Substitutions in an antibody Fv against a Rhizobium/Agrobacterium acetyltransferase

The target, an acetyltransferase from the Rhizobium/Agrobacterium group or possibly one domain of it, had this sequence: MFQAFDSRGGQPLGPEEFSMVQSLIRDYCRERMVDPSGGEAKEAARELLTWFQIGVTDQHRLRELLNSRN

The starting Fv had these heavy and light chains: VH: QVQLVQSGAEVKKPGASVKVSCKASGYTFTDDLMNWMRQAPGQGLEWMGWILPFVALTKYADKFQGRVTFTLDTSISTAYMELSRLRSDDTAVYYCARINTGDNFALDYWGQGTLVTVSS VL: DVVMTQSPLSLPVTLGQPASISCRSSQSLLSRQGNTYLHWYLQKPGQSPQLLIYKVSNRFSGVPDRFSGSGSGTDFTLKISRVEAEDVGVYYCMQNKDLPITFGQGTKLEIK

Structure prediction before any mutation:
Amino acid sequence: MFQAFDSRGGQPLGPEEFSMVQSLIRDYCRERMVDPSGGEAKEAARELLTWFQIGVTDQHRLRELLNSRN
Amino acid sequence: QVQLVQSGAEVKKPGASVKVSCKASGYTFTDDLMNWMRQAPGQGLEWMGWILPFVALTKYADKFQGRVTFTLDTSISTAYMELSRLRSDDTAVYYCARINTGDNFALDYWGQGTLVTVSS
Amino acid sequence: DVVMTQSPLSLPVTLGQPASISCRSSQSLLSRQGNTYLHWYLQKPGQSPQLLIYKVSNRFSGVPDRFSGSGSGTDFTLKISRVEAEDVGVYYCMQNKDLPITFGQGTKLEIK
Repeated sequence: MFQAFDSRGGQPLGPEEFSMVQSLIRDYCRERMVDPSGGEAKEAARELLTWFQIGVTDQHRLRELLNSRN
Repeated sequence: QVQLVQSGAEVKKPGASVKVSCKASGYTFTDDLMNWMRQAPGQGLEWMGWILPFVALTKYADKFQGRVTFTLDTSISTAYMELSRLRSDDTAVYYCARINTGDNFALDYWGQGTLVTVSS
Repeated sequence: DVVMTQSPLSLPVTLGQPASISCRSSQSLLSRQGNTYLHWYLQKPGQSPQLLIYKVSNRFSGVPDRFSGSGSGTDFTLKISRVEAEDVGVYYCMQNKDLPITFGQGTKLEIK
């Protein structure tokens, strides 16, 4: 379960950034047949936001990182 | 049609917690951000945070960090806001509203509001 | 945080006359992709806020065409061409370009 997200030290999360994150997670879940309400989807989303917050903001790069996780 | 229906008014004592529900209908619950705002009597609107129901991802406004928790029950398309360690200045009408991420990116539909009164 | 400043805070208007409400943001609301995330709401007495205008100038479904929005960057305006009795309430601008989401202080429109 994700708790509070601290944006003070990271990249801003405006509507376009959320749309990108949402799209990547939906694609991830669809392609791997993962239940979006399950633990794997939540962990993938948290990892995605961690990469984004440390400066990986390109959608293609984020998709590659997301697809490389085990 | 899109509708957000909130739980009824609450009267609480200082130090207690309150949990407000917001039941959604008329759209795919997991598609859009669910937001919580409050409005103290005679005052303006204050954003408390949002939850993305698809993966239960949350963001809380700094002011409420540590006192507010957003949860979901997706099987009944319902969002919950729990505010703990209540103070008299938490007396307000609490609103849920969705951000339509597929179109306008605005708070386009709002619940009817839930009055929470905190008094000794 | 992005501060949203409305003027006037109190707006008495004669029925049938135009009204104009200003909203200024402390930072540009223009995103890198060219969207401007400024929205207008009306809260009628005893009701929840309702969306009027999204992304500066787009009327929400069911909103009469006497409502219009304009502006860019940090300076925005809501106009009502002919005020009707049902327009009474508090008007808010809101930004969600950056978190936290912030609202203006409100403009109370009244019929004089």

The site was a mostly helical surface of the target. Heavy CDR-H2 covered its hydrophobic part, with W50 on target F18, F54 against target I25, R26, C29 and P36, and L57 on target L49. Heavy D31 formed a salt bridge with target R26, and heavy F105 rested on target P15. Beside that proline, target E16 took hydrogen bonds from light S31, N35 and Y37.

Numbering runs sequentially along each chain. All structures were predicted, and every verdict on binding came from scoring those models, with nothing measured. Each round was made from the best design so far, the parent, and compared with it.

In round 1, heavy V55L was predicted to be deleterious. The valine, in CDR-H2, had sat just within reach of target I25, P36, A41, K42 and A45. Leucine may have been too long for that hollow, but the variant gave no reliable model in which to check.

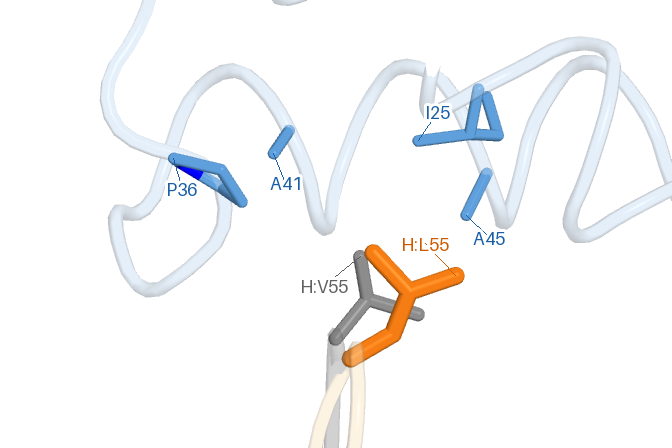
Heavy V55L is shown with the old side chain in gray, the new one in orange, and target I25, P36, A41 and A45 in blue. Each close-up shows one of several predicted models, with close polar atoms joined by dashes; only those that persist from model to model count as bonds in the text.

Round 2, heavy F105I, also came out behind in the prediction. The CDR-H3 phenylalanine had lain against target P15, and with isoleucine the complex could not be placed with confidence. Proline stacks well on aromatic faces, so losing the flat ring was a plausible cause.

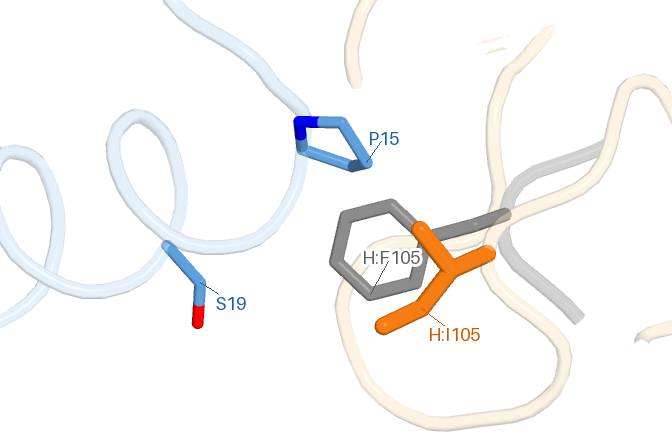
Heavy F105I is shown beside target P15 and S19.

Round 3 combined heavy F54Y+F105W with light K97L, was predicted to bind better, and became the parent. Heavy Y54 kept target I25, R26 and P36, though not C29 in this model. Heavy W105 still covered target P15, and its larger ring now reached F18 as well. Light L97, like the lysine before it, only grazed target G14 and P15. The wider aromatic contact was an attractive explanation, but this round could not apportion the credit.

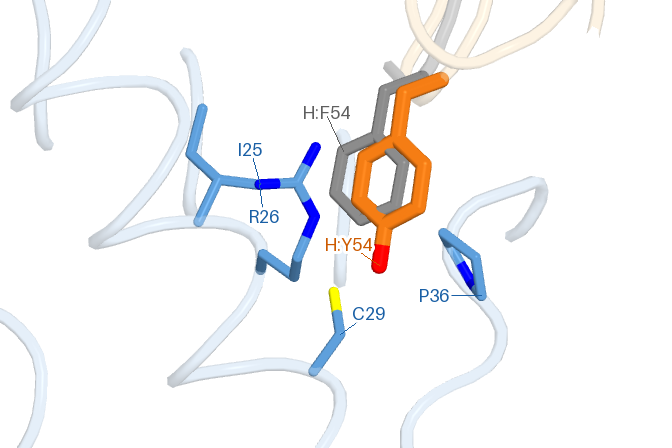
Heavy F54Y is shown among target I25, R26, C29 and P36.

Heavy L33I, in round 4, was predicted to bind worse. Both isomers at this CDR-H1 position packed against target F18, so the contacts did not explain the difference.

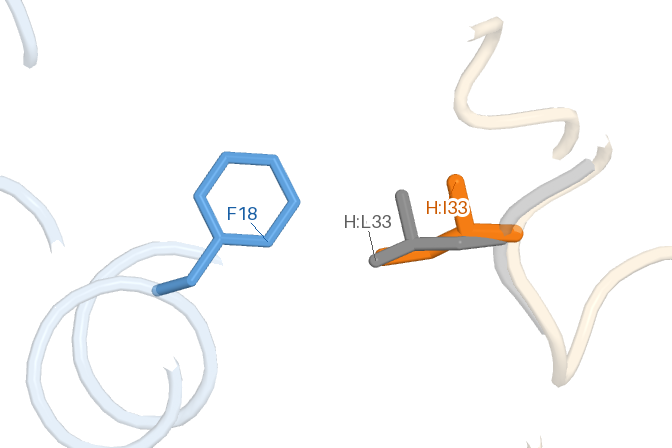
Heavy L33I is shown next to target F18.

In round 5, heavy K59L was predicted to be beneficial and was carried forward. The CDR-H2 lysine had made only glancing contact with target D6, without a salt bridge, whereas leucine settled against target F5. Apparently a charge that was doing little had been exchanged for useful hydrophobic contact.

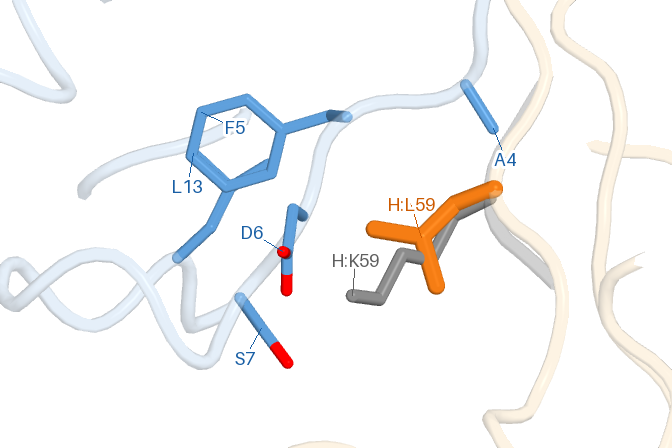
Heavy K59L is shown with target A4, F5, D6, S7 and L13.

Round 6 joined heavy T30W to light S31H+Y37I and was predicted to be severely damaging. Heavy W30 stayed peripheral, much as the threonine had been. Light H31 hydrogen-bonded to target E17 in place of E16, and light I37 kept none of the tyrosine's hold on target P15 and E16. The Fv shifted, light Q33 and N35 lost their contacts with target E16, and heavy V55 came off target I25. Disruption around the glutamate probably contributed, although no substitution was isolated.

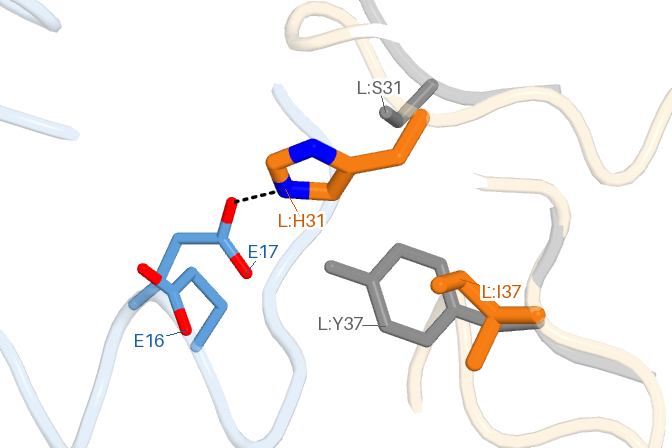
Light S31H+Y37I is shown near target E16 and E17, with the old binder superposed on the new pose.

Round 7, heavy D31T+Y54R with light S31Q, came out far behind in the prediction. No trustworthy pose emerged, leaving only the parent's contacts to reason from. Threonine removed the charge that had paired with target R26, and arginine put a positive charge where heavy Y54 had packed against that same residue. Glutamine also lengthened a hydrogen-bond donor to target E16. Any of these could have hurt.

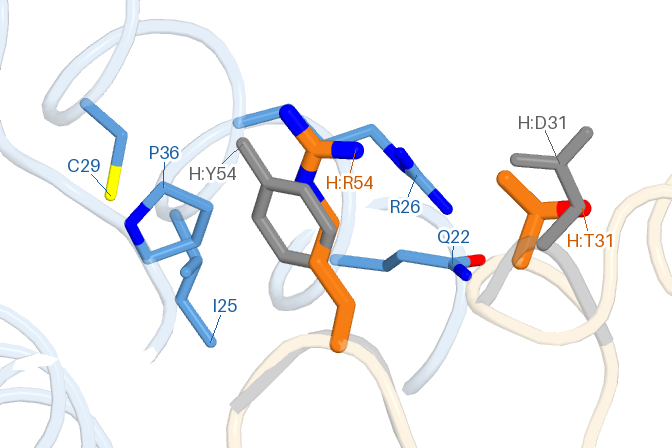
Heavy D31T+Y54R is shown with target Q22, I25, R26, C29 and P36, the variant superposed on the parent's pose.

In round 8, heavy L52K was predicted to be strongly deleterious. Lysine lay against target F18 and Q22 just as the CDR-H2 leucine had, but heavy D31 lost its backbone hydrogen bond to target Q22, and heavy Y54 and V55 both left target I25. A positive charge on this partly hydrophobic surface, not far from target R26, seemed to unsettle its neighbours.

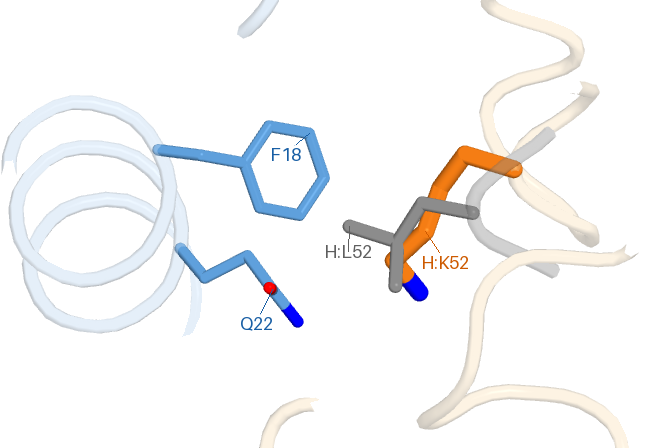
Heavy L52K is shown against target F18 and Q22.

Heavy A56E, in round 9, was predicted to be neutral, and the parent stood. Alanine had brushed target F2 and K42, and glutamate merely brushed K42, while heavy L52 lost its packing against target Q22. Having an opposite charge nearby was not enough to make a salt bridge.

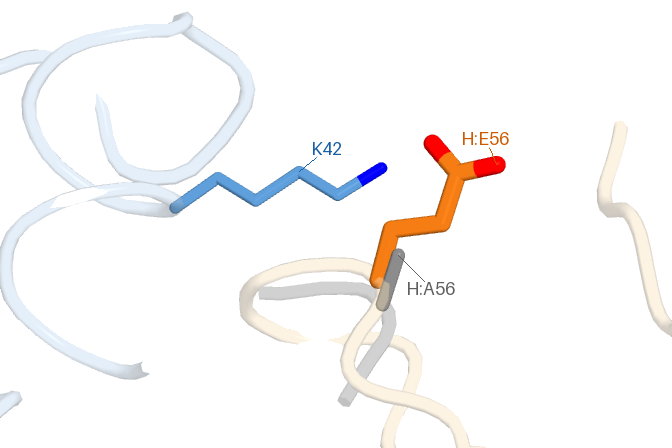
Heavy A56E is shown near target K42.

Round 10 introduced heavy L52Y, which came out ahead in the prediction and gave the new parent. Tyrosine preserved the leucine's packing against target F18 and Q22 and added a hydrogen bond to target R26. Its ring presumably suited the hydrophobic surface while its hydroxyl served the polar edge.

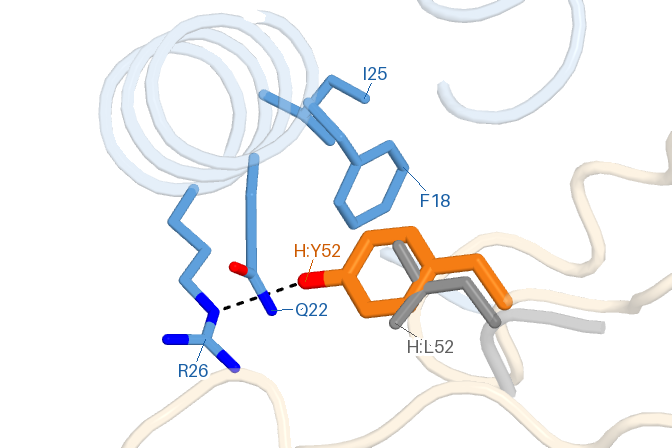
Heavy L52Y is shown with target F18, Q22, I25 and R26.

In round 11, heavy D31P+V55Y+L57I was predicted to bind far worse. Heavy P31 gave up the salt bridge to target R26 and the backbone hydrogen bonds to Q22 and R26. Heavy V55 had fitted among target I25, P36, A41 and A45, but tyrosine lay across F18, V21, A45 and L49. Heavy I57 kept target L49 and lost A45 and R46. In the shifted pose, heavy Y52 came off target Q22 and heavy Y54 off target I25 and R26. New contacts with target F2 and the P36 backbone evidently did not compensate.

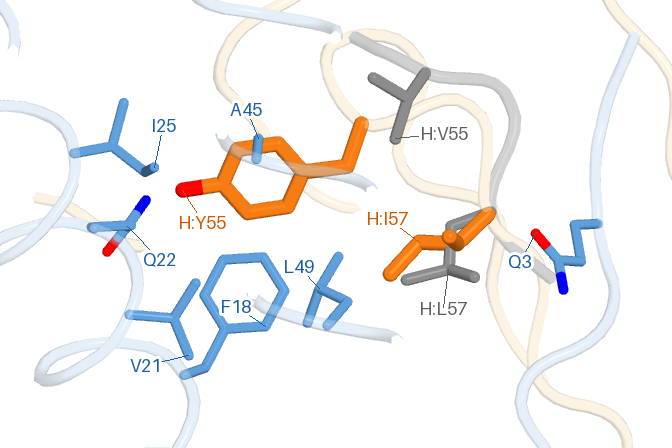
Heavy V55Y+L57I is shown with target F18, V21, I25, A45 and L49, the old binder superposed on the new pose.

Light S31A, in round 12, was predicted to be tolerated, with no clear gain, and was not kept. Alanine packed against target E16 where serine had hydrogen-bonded to it. Light N35 and Y37 also lost their bonds to the glutamate, but light R32 and Q33 gained backbone hydrogen bonds to it. CDR-L1 appeared to have more than one way of holding this residue.

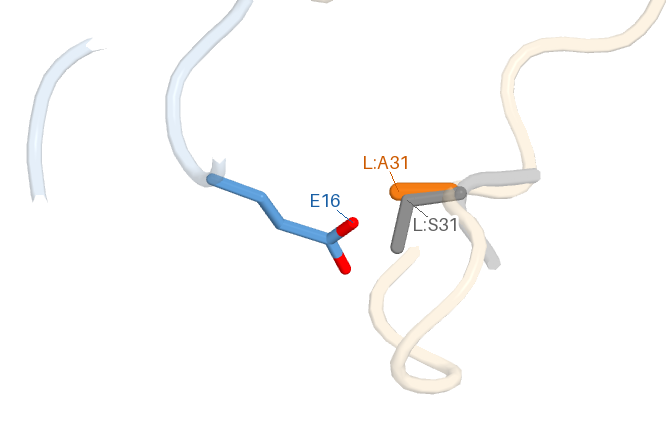
Light S31A is shown beside target E16.

Round 13, heavy Y52R, was predicted to be highly damaging. Arginine kept the contact with target Q22, lost the packing against F18, and replaced the hydrogen bond to R26 with a close approach of like charges. Heavy D31 and T101 lost hydrogen bonds to target Q22, although light R32 gained a salt bridge to target E17. Together with the lysine result, this suggested that heavy position 52 was a poor place for positive charge.

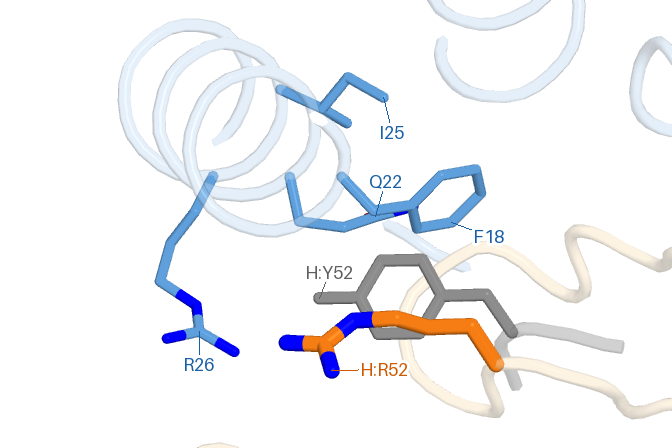
Heavy Y52R is shown with target F18, Q22, I25 and R26.

In round 14, the reversion light L97K came out level in the prediction, so the leucine stayed. Either CDR-L3 side chain only skimmed target G14 and P15, and elsewhere heavy T30 gained a backbone hydrogen bond to target R26. The gain in round 3 therefore probably came from one or both heavy substitutions.

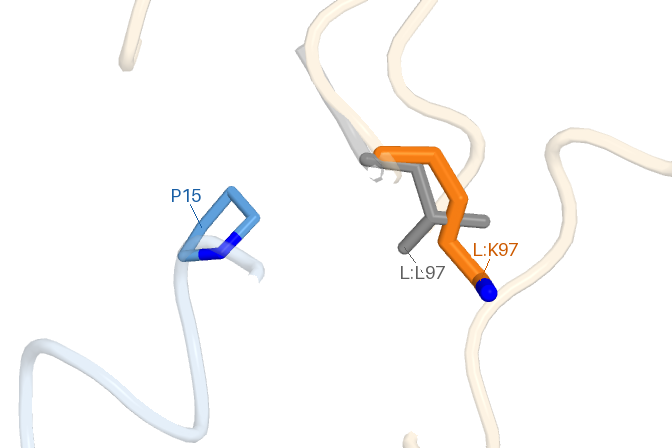
Light L97K is shown near target P15.

Round 15 paired heavy V55W+L57H with light N35Y and fell far behind in the prediction. Heavy W55 spread over target F18, V21, Q22, I25, A45 and L49, while heavy H57 left the target helix bearing A45 for F5 and L13. Light Y35 lost the asparagine's hydrogen bond to target E16. The pose moved and new hydrogen bonds formed, but heavy D31, W50 and Y54 lost contacts with target Q22, F18 and R26, respectively. As in round 11, bulk at heavy 55 may have pushed the loop out of register, though it was not tested alone.

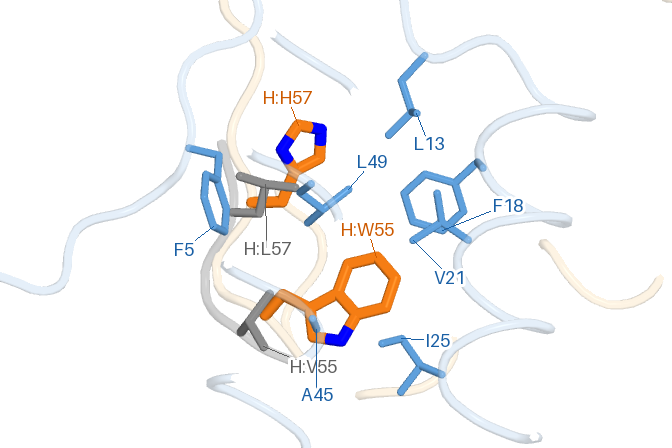
Heavy V55W+L57H is shown with target F5, L13, F18, V21, I25, A45 and L49, the old binder superposed on the new pose.

In round 16, heavy Y54F+A56G with light Q33H was predicted to be deleterious. The pose shifted, and heavy F54 lay on target A41, K42 and A45, away from the tyrosine's seat on I25, R26, C29 and P36. Heavy G56 made no stable contact, and heavy V55 lost target I25 and P36. Light H33 added a hydrogen bond to target E16, and polar contacts appeared with target S19 and E17. The displacement of CDR-H2 seemed to outweigh these, but could not be pinned on one substitution.

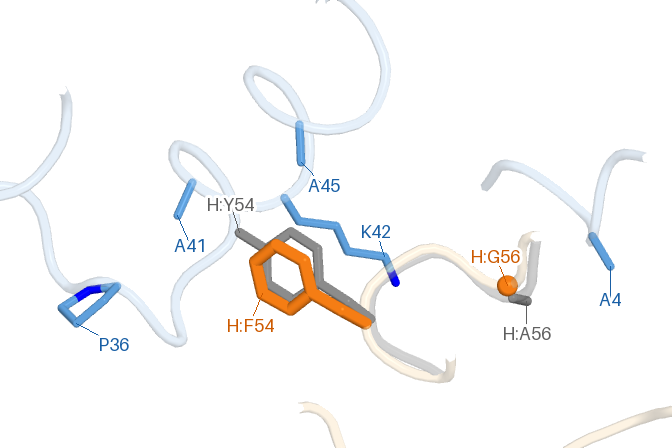
Heavy Y54F+A56G is shown with target A4, P36, A41, K42 and A45, the old binder superposed on the new pose.

The best design was the one from round 10, carrying heavy L52Y+F54Y+K59L+F105W and light K97L. Its interface was modelled with confidence, and it was predicted to bind far better than the start.

Its sequence was: VH: QVQLVQSGAEVKKPGASVKVSCKASGYTFTDDLMNWMRQAPGQGLEWMGWIYPYVALTLYADKFQGRVTFTLDTSISTAYMELSRLRSDDTAVYYCARINTGDNWALDYWGQGTLVTVSS VL: DVVMTQSPLSLPVTLGQPASISCRSSQSLLSRQGNTYLHWYLQKPGQSPQLLIYKVSNRFSGVPDRFSGSGSGTDFTLKISRVEAEDVGVYYCMQNLDLPITFGQGTKLEIK

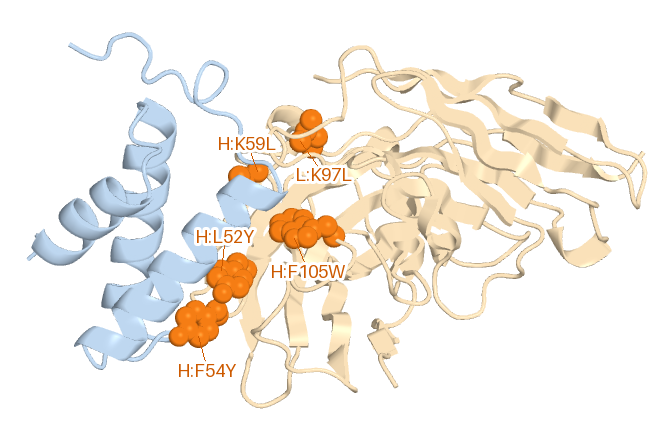
The whole final complex is shown with the target in pale blue, the binder in pale orange and the side chains that differ from the start as orange spheres.

Against this target, the predictions favored aromatic side chains along the helix from P15 to C29. The clearest case was tyrosine at heavy 52, which covered target F18 and Q22 and hydrogen-bonded to R26. Heavy Y54 and W105 were supported jointly, and isoleucine was a poor replacement for a ring at heavy 105. Around them the models preferred aliphatic residues of particular shapes: leucine at heavy 33 on target F18, leucine at heavy 59, and a compact valine at heavy 55. Heavy L57 against target A45, R46 and L49, and heavy D31 opposite target R26, also looked worth keeping, although they were only changed in combinations. On the light chain, the models kept hydrogen-bond donors around target E16, with some latitude at light 31, and were indifferent between lysine and leucine at light 97.

The predictions disfavored positive charge near target R26, above all at heavy 52, as well as larger side chains at heavy 55 and combinations that stripped target E16 of its partners. Every variant modelled in a shifted pose came out behind, whatever contacts it gained, so added contact was favored only where the existing fit survived.